The target is a ubiquitin-like domain-containing protein from Serpula lacrymans var. lacrymans.

Target sequence: MSADYPDDDKRRKIQLKVVFQGRTLYFSTKRTSSLRRLIDAAADRLGIDRDAVRFQYNGITLRGDERETPQELDMEEDDEIDVHIEQIGGYGPCDNIDARRANAATGLLH

Starting binder sequence: SFEELSEEELKRLLRILEELLEYLDEIYDYPGLIAVEGGDAAEIRAANRRNQRIVRTMMNIVARMIREVRRLLA

The two are predicted to dock like this:
């Protein structure tokens, strides 16, 4: 195998959609590149905290792992990644504290 | 022509070219040379592909220059 990256086909990018709350972003990424870069770019463009959402592809939650690539997940042109607000285990109406009663609820945790 | 450069000048040029190629590679690898919100998927894909071809052409030119400089230093 003489040439590592001889032609553009091995470096070809595919277009993926990222959808959040009715907003659709289009990203172009190499099939061999980690989806972490795409996830970080999408969160930045959407103005959201990466840790406040989860990205899902075909029911798989994407972790931003260095091994999660379009090629590994067999993604194709215009495939869709859905963004959902991450559910944080807490109570809204009781202002959050009941789950912490099993702990010595200090109320001063920062 | 690179043939008129001294060995030290060729080494400096090589470092510059290698850094430039690395930078172009980072630009090419960045998801969406133009990350776009909304619009027509096919038109966006075509525009991004045009931009990708431009960057790739620049990379090919720099890679050829690197090969020539390395040949002269061999």

All structures and binding outcomes here are computed predictions, with no affinity measurements behind them.

## Variant 1

Binder D29, R45 and R49 form salt bridges with target K30, D78 and E77, respectively. True or false: compared with the starting design, our first reference, D29Q, R45H and R49Q together change predicted binding very little?

False; predicted binding deteriorates. No reliable pose emerges. Removing these charge pairs is a plausible cause, though their separate shares are unknown.

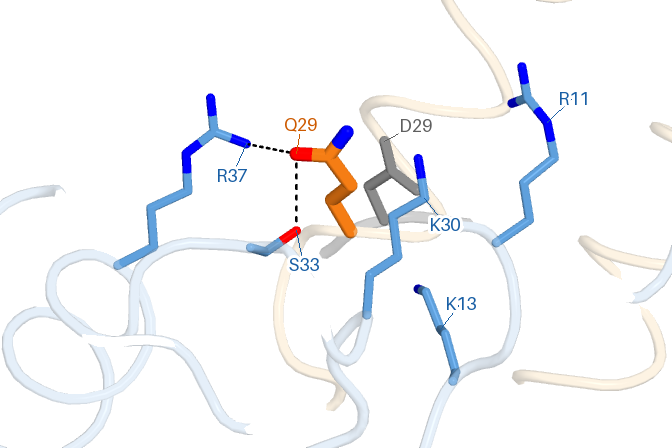
D29Q near target K30 and R37, with the old side chain gray, the new one orange and target residues blue. These views use one predicted model apiece and draw its polar contacts as dashes; only those that persist from model to model count as bonds in the text.

## Variant 2

Binder D29 pairs with target K30, E37 with target R23, and V36 bonds backbone to backbone with target Y26. True or false: D29E, V36A and E37A would favor binding?

False; they are predicted to disfavor it. The model cannot place the binder confidently. The alanines may cost a salt bridge and weaken the strand, but no substitution is isolated.

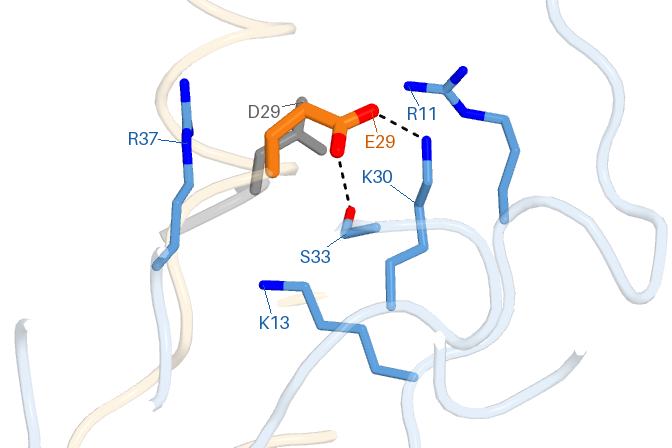
D29E near target K30 and R37.

## Variant 3

Binder Y30 hydrogen-bonds to target K13 through its backbone. Where does Y30E stand relative to the reference?

About level in predicted binding, so the reference stays. Glutamate keeps that bond and adds a salt bridge to target R37. Binder P31 loses contact with target L38, among other shifts that may offset the gain.

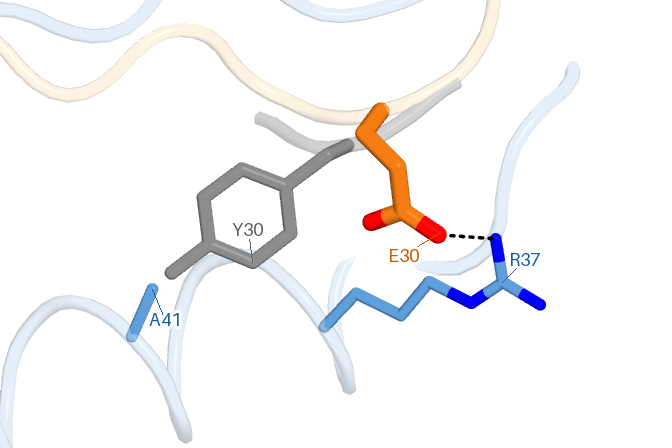
Y30E with target R37 and A41.

## Variant 4

Binder R45 rests against target Q15 and forms a salt bridge with target D78. How does R45T affect the favorability of binding?

It goes down in the prediction, and no dependable pose remains. Threonine is short and neutral, so it probably cannot reach or complement this acidic patch.

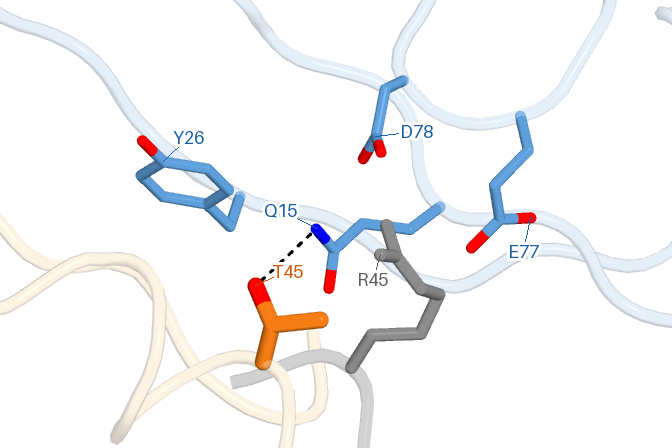
R45T with target Q15, E77 and D78.

## Variant 5

Binder G32 shares a backbone hydrogen bond with target S28, A35 contacts target F27 and R45, and N48 grazes target Q15 and S28. What would you expect from G32P, A35E and N48A?

Expect weaker binding, likely. The binder's placement becomes uncertain. A charge beside the target's F27 ring could be costly, but the substitutions' effects cannot be separated.

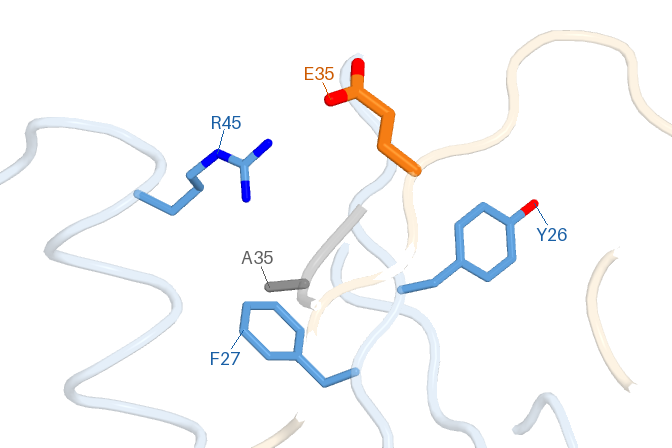
A35E, overlaid on the earlier pose, with target Y26, F27 and R45.

## Variant 6

Binder N48 only brushes target Q15 and S28. True or false: N48M alone changes predicted binding very little?

False; predicted binding worsens, with no convincing pose. Such faint contacts do not explain this, though a longer, nonpolar side chain may fit poorly among polar neighbors.

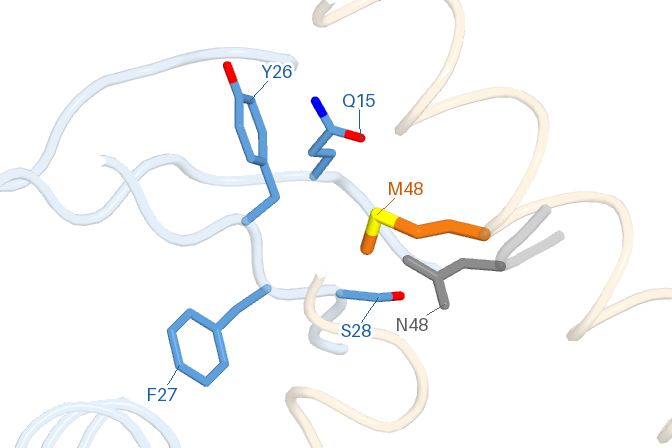
N48M with target Q15, Y26 and S28.

## Variant 7

Binder Y30 and G32 bond through their backbones to target K13 and S28, while Q52 touches K13 and hydrogen-bonds to S28. True or false: Y30E, G32P and Q52E would favor binding?

True, by a large predicted margin, and this becomes the reference. E30 engages target S33 and R37, P32 has no lasting contact, and E52 skims target K13 and S28. Binder L33 gains contact with target F27.

Y30E alone changed little, so the gain appears to need at least one companion. Proline may stiffen the loop, and the added negative charge may suit this basic surface.

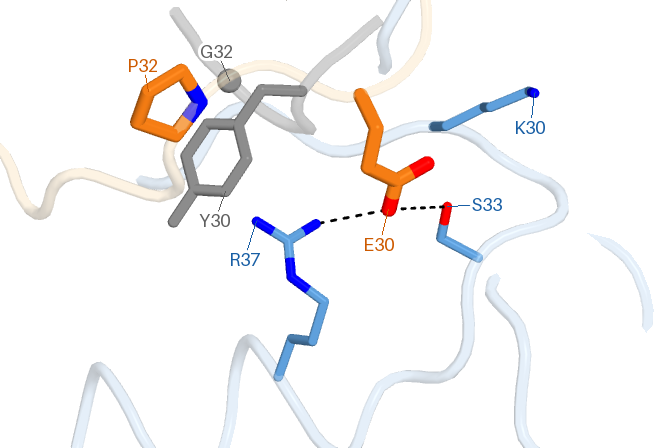
Y30E and G32P with target K30, S33 and R37, the old binder overlaid on the new pose.

## Variant 8

Binder Y28 leans on target R11 and bonds to target K13, I34 grazes target Y26 and F27, and I44 contacts Y26. Where does a variant with Y28M, I34V and I44E stand?

Ahead of the reference in predicted binding, and it is carried forward. The pose shifts. M28 lies against target K13, keeping its backbone bond, while E44 makes no steady contact. V34 nestles against target Q15 and Y26, pairing with the latter's backbone. Closer strand pairing may help, although no single substitution can take the credit.

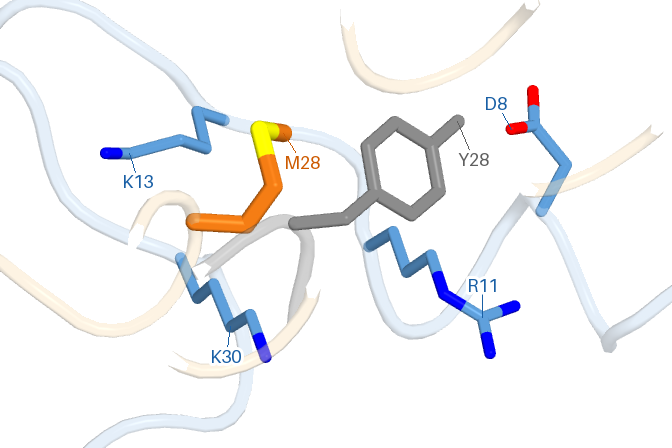
Y28M with target R11, K13 and K30.

## Variant 9

Binder R49 hydrogen-bonds to target Q15 and pairs with target E77. How does R49E affect the favorability of binding?

Predicted favorability falls sharply. E49 holds no stable contact, and binder D29 loses its backbone bond to target R37. Reversing the charge probably turns attraction to the target's E77 and D78 into repulsion.

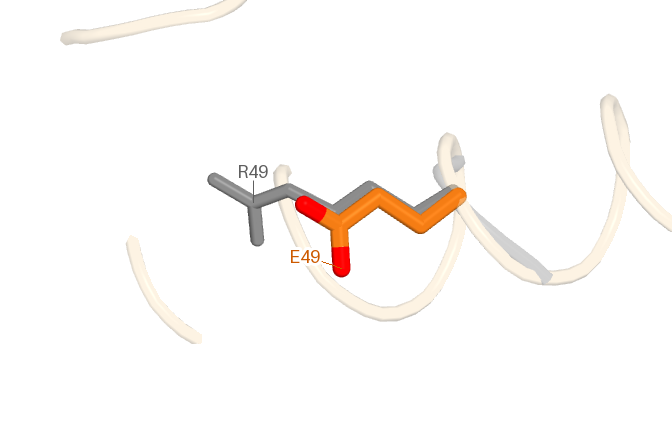
R49E, with the old binder overlaid on the new pose and no target residue near enough to draw.

## Variant 10

Binder L33 sits against target L25, F27 and R45. What would you expect from L33V?

Expect much weaker binding, with no trustworthy pose. Valine is also hydrophobic, but it is shorter and branches nearer the backbone, so it probably cannot fill this patch.

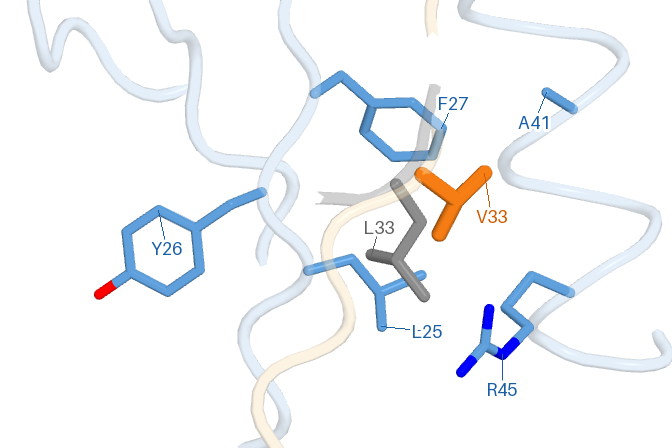
L33V with target L25, F27 and R45.

## Variant 11

Binder M59 touches target R11. True or false: M59Q changes predicted binding very little?

False; predicted binding improves, making this the reference. Q59 contacts and hydrogen-bonds to both target Y5 and R11. Binder L21 and D25 also gain contact with Y5, although D25 gives up a salt bridge to target K30. The amide probably helps by offering similar reach with better hydrogen bonding.

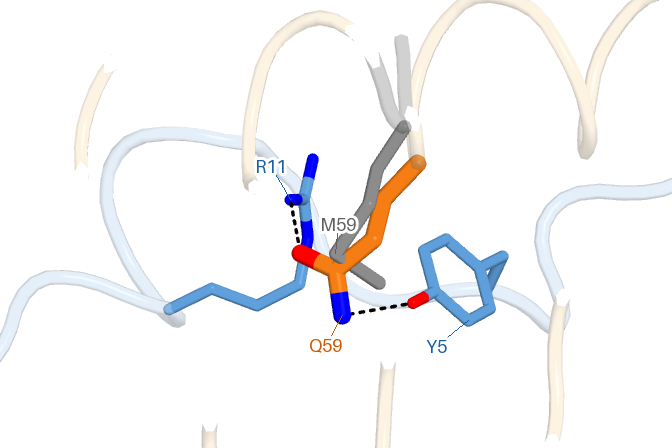
M59Q with target Y5 and R11.

## Variant 12

Binder L21 rests on target Y5. True or false: L21V would favor binding?

False; predicted binding is essentially unaffected, and the reference stays. Valine scarcely reaches Y5, and the hydrogen bonds from binder Q59 to target Y5 and binder N60 to target D8 disappear. These particular contacts seem dispensable.

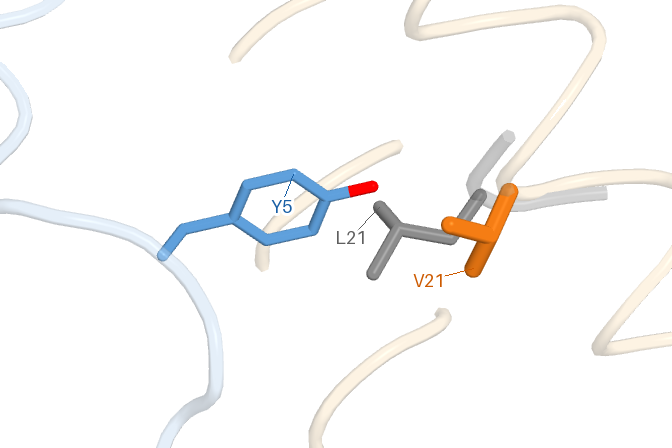
L21V beside target Y5.

## Variant 13

Binder L21 touches target Y5, while R56 and N60 both bond to target D8 and R11. R56 also lies near the like-charged target R12. Where does a variant with L21I, R56K and N60S stand?

Roughly level with the reference in the prediction, and it is not kept. I21 still meets Y5, K56 retains the D8 salt bridge, and S60 bonds to R11. Preserving this chemistry probably explains the tolerance, even though binder E30 loses its bridge to target R37.

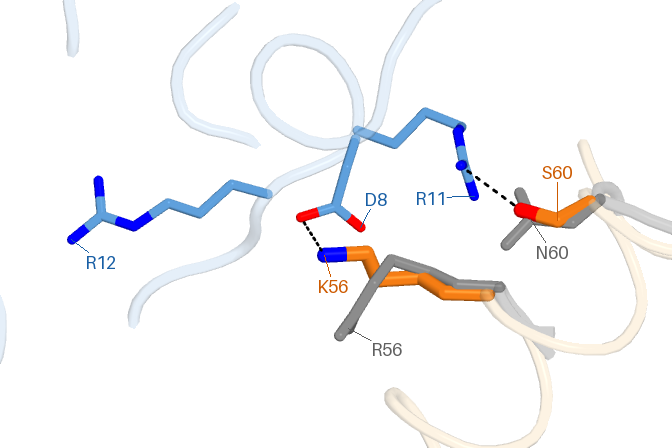
R56K and N60S with target D8, R11 and R12.

## Variant 14

Binder D25 hydrogen-bonds to target Y5, V34 lies against target Q15 and Y26, and N60 bonds to target D8 and R11. How do D25L, V34W and N60Q affect the favorability of binding?

It drops steeply in the prediction, leaving no credible pose. Tryptophan may crowd the paired strands, and leucine cannot replace aspartate's hydrogen bond. Either could contribute.

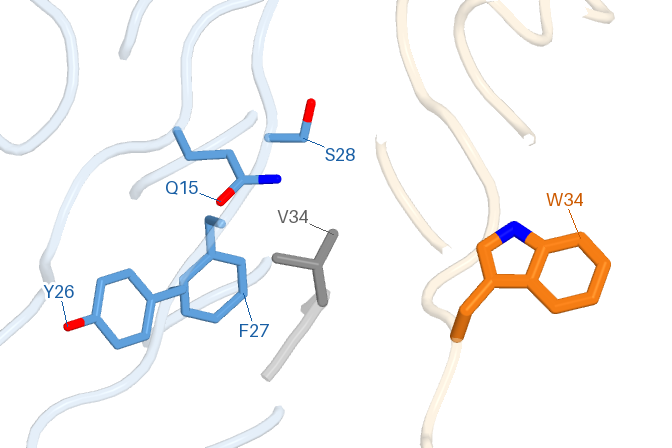
V34W, overlaid on the earlier pose, with target Q15, Y26 and F27.

## Variant 15

Binder D25 both touches and hydrogen-bonds to target Y5. What would you expect from D25V alone?

Expect far weaker binding; the model finds no secure placement. Like leucine in the previous variant, valine removes a polar, negatively charged group from a site that seems to need one. Valine is also less suited to this helix.

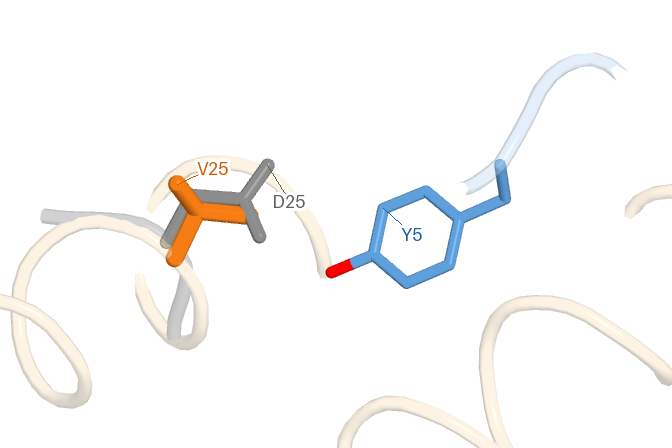
D25V, overlaid on the earlier pose, beside target Y5.

## Variant 16

Binder E37 contacts target T24 and Y26, while R56 and N60 bond to target D8 and R11. True or false: E37M, R56W and N60K change predicted binding very little?

False; predicted binding declines. M37 keeps the backbone bond to T24 but loses the hydrogen bond to Y26. W56 merely rests against D8, K60 hardly reaches it, and binder Q59 lets go of R11. These polar losses probably outweigh a new salt bridge between binder R67 and target D4.

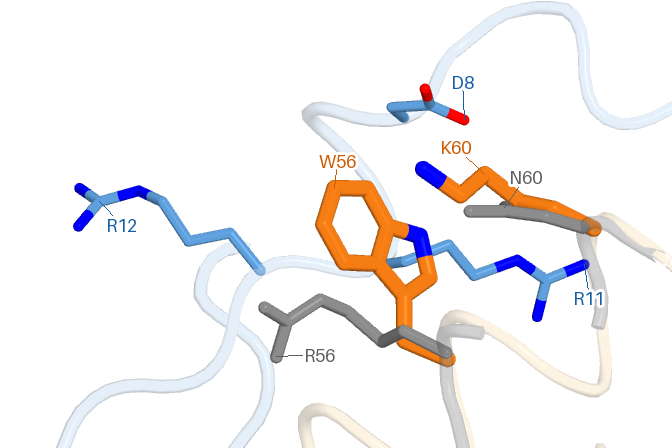
R56W and N60K with target D8, R11 and R12.

## Variant 17

Binder L33 contacts target L25, F27 and R45, E52 bonds to target K13 and S28, and N60 to target D8 and R11. True or false: L33Y, E52D and N60S would favor binding?

False; they are predicted to disfavor it strongly, and the pose is unresolved. N60S was tolerated in an earlier combination, so an oversized tyrosine or a too-short aspartate is the likelier cause.

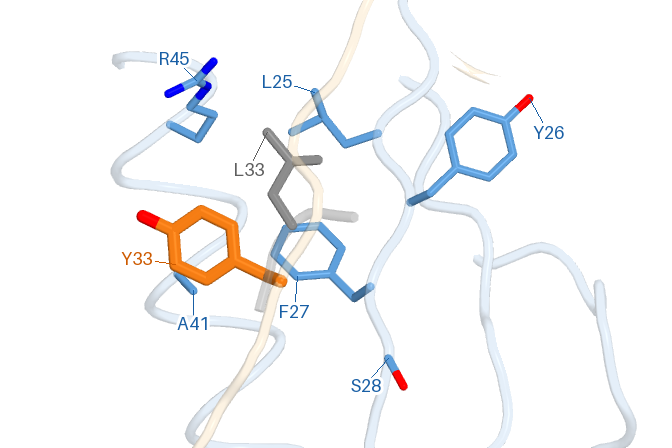
L33Y with target L25, F27 and R45.

## Variant 18

Binder E30 bonds to target K13 and R37, P31 lies against target R37 and L38, and A35 pairs with target Y26. Where does a variant with E30G, P31I and A35I stand?

Far behind the reference in predicted binding. G30 makes no lasting contact, I31 only grazes target K13, and I35 meets target F27 and R45. Binder E37 gains a salt bridge to target R23 but loses its backbone bond to T24. A looser loop and a displaced strand may be responsible.

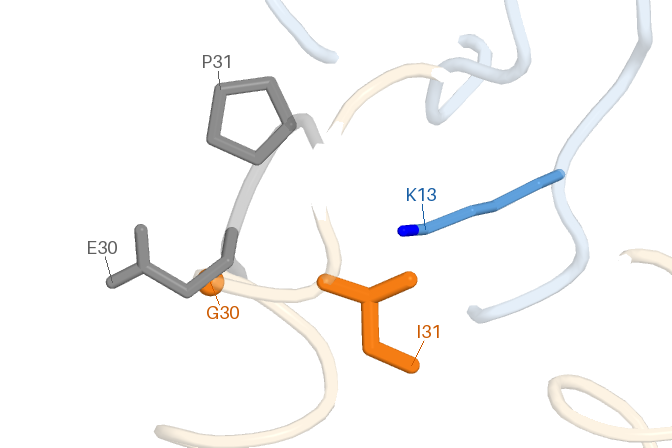
P31I and E30G with target K13, the old binder overlaid on the new pose.

## The best design

Variant 11 is the overall best, predicted to bind far better than the start. It carries Y28M, Y30E, G32P, I34V, I44E, Q52E and M59Q.

Final binder sequence: SFEELSEEELKRLLRILEELLEYLDEIMDEPPLVAVEGGDAAEERAANRRNERIVRTMQNIVARMIREVRRLLA

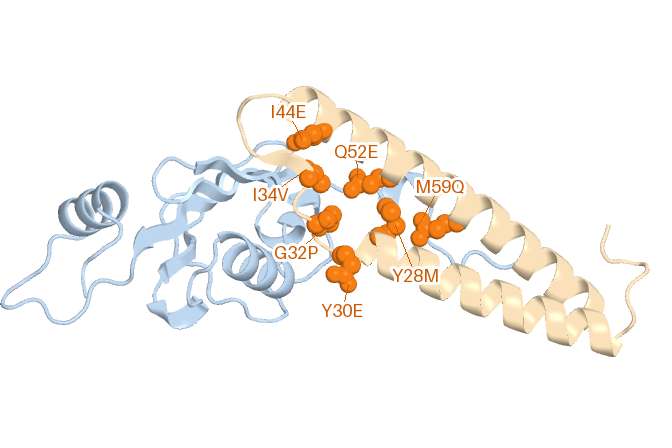
The final complex, with the target pale blue, the binder pale orange and changed side chains as orange spheres.

## What the target wants

The predictions favor a binder strand paired with target T24 and Y26, with leucine at binder position 33 covering target L25 and F27. Compact residues at binder 34 and 35, and a preceding loop of E30, P31 and P32, belong to the best combination, though their individual benefits remain unproven.

Around this core, the predictions favor arginines at binder 45 and 49 facing target E77 and D78, and asparagine over methionine at 48. In the best design, binder E30 and E52 complement target R37 and K13. Aspartate at binder 25 and glutamine at 59 suit target Y5, while arginine or lysine at binder 56 pairs with target D8. Binder 21 accepts several aliphatic residues.

The predictions advise against shortening or reversing the charge of the arginines facing the acidic patch, placing a hydrophobic residue at binder 25 or resizing L33. More tentatively, they disfavor bulky side chains at binder 34 and 35.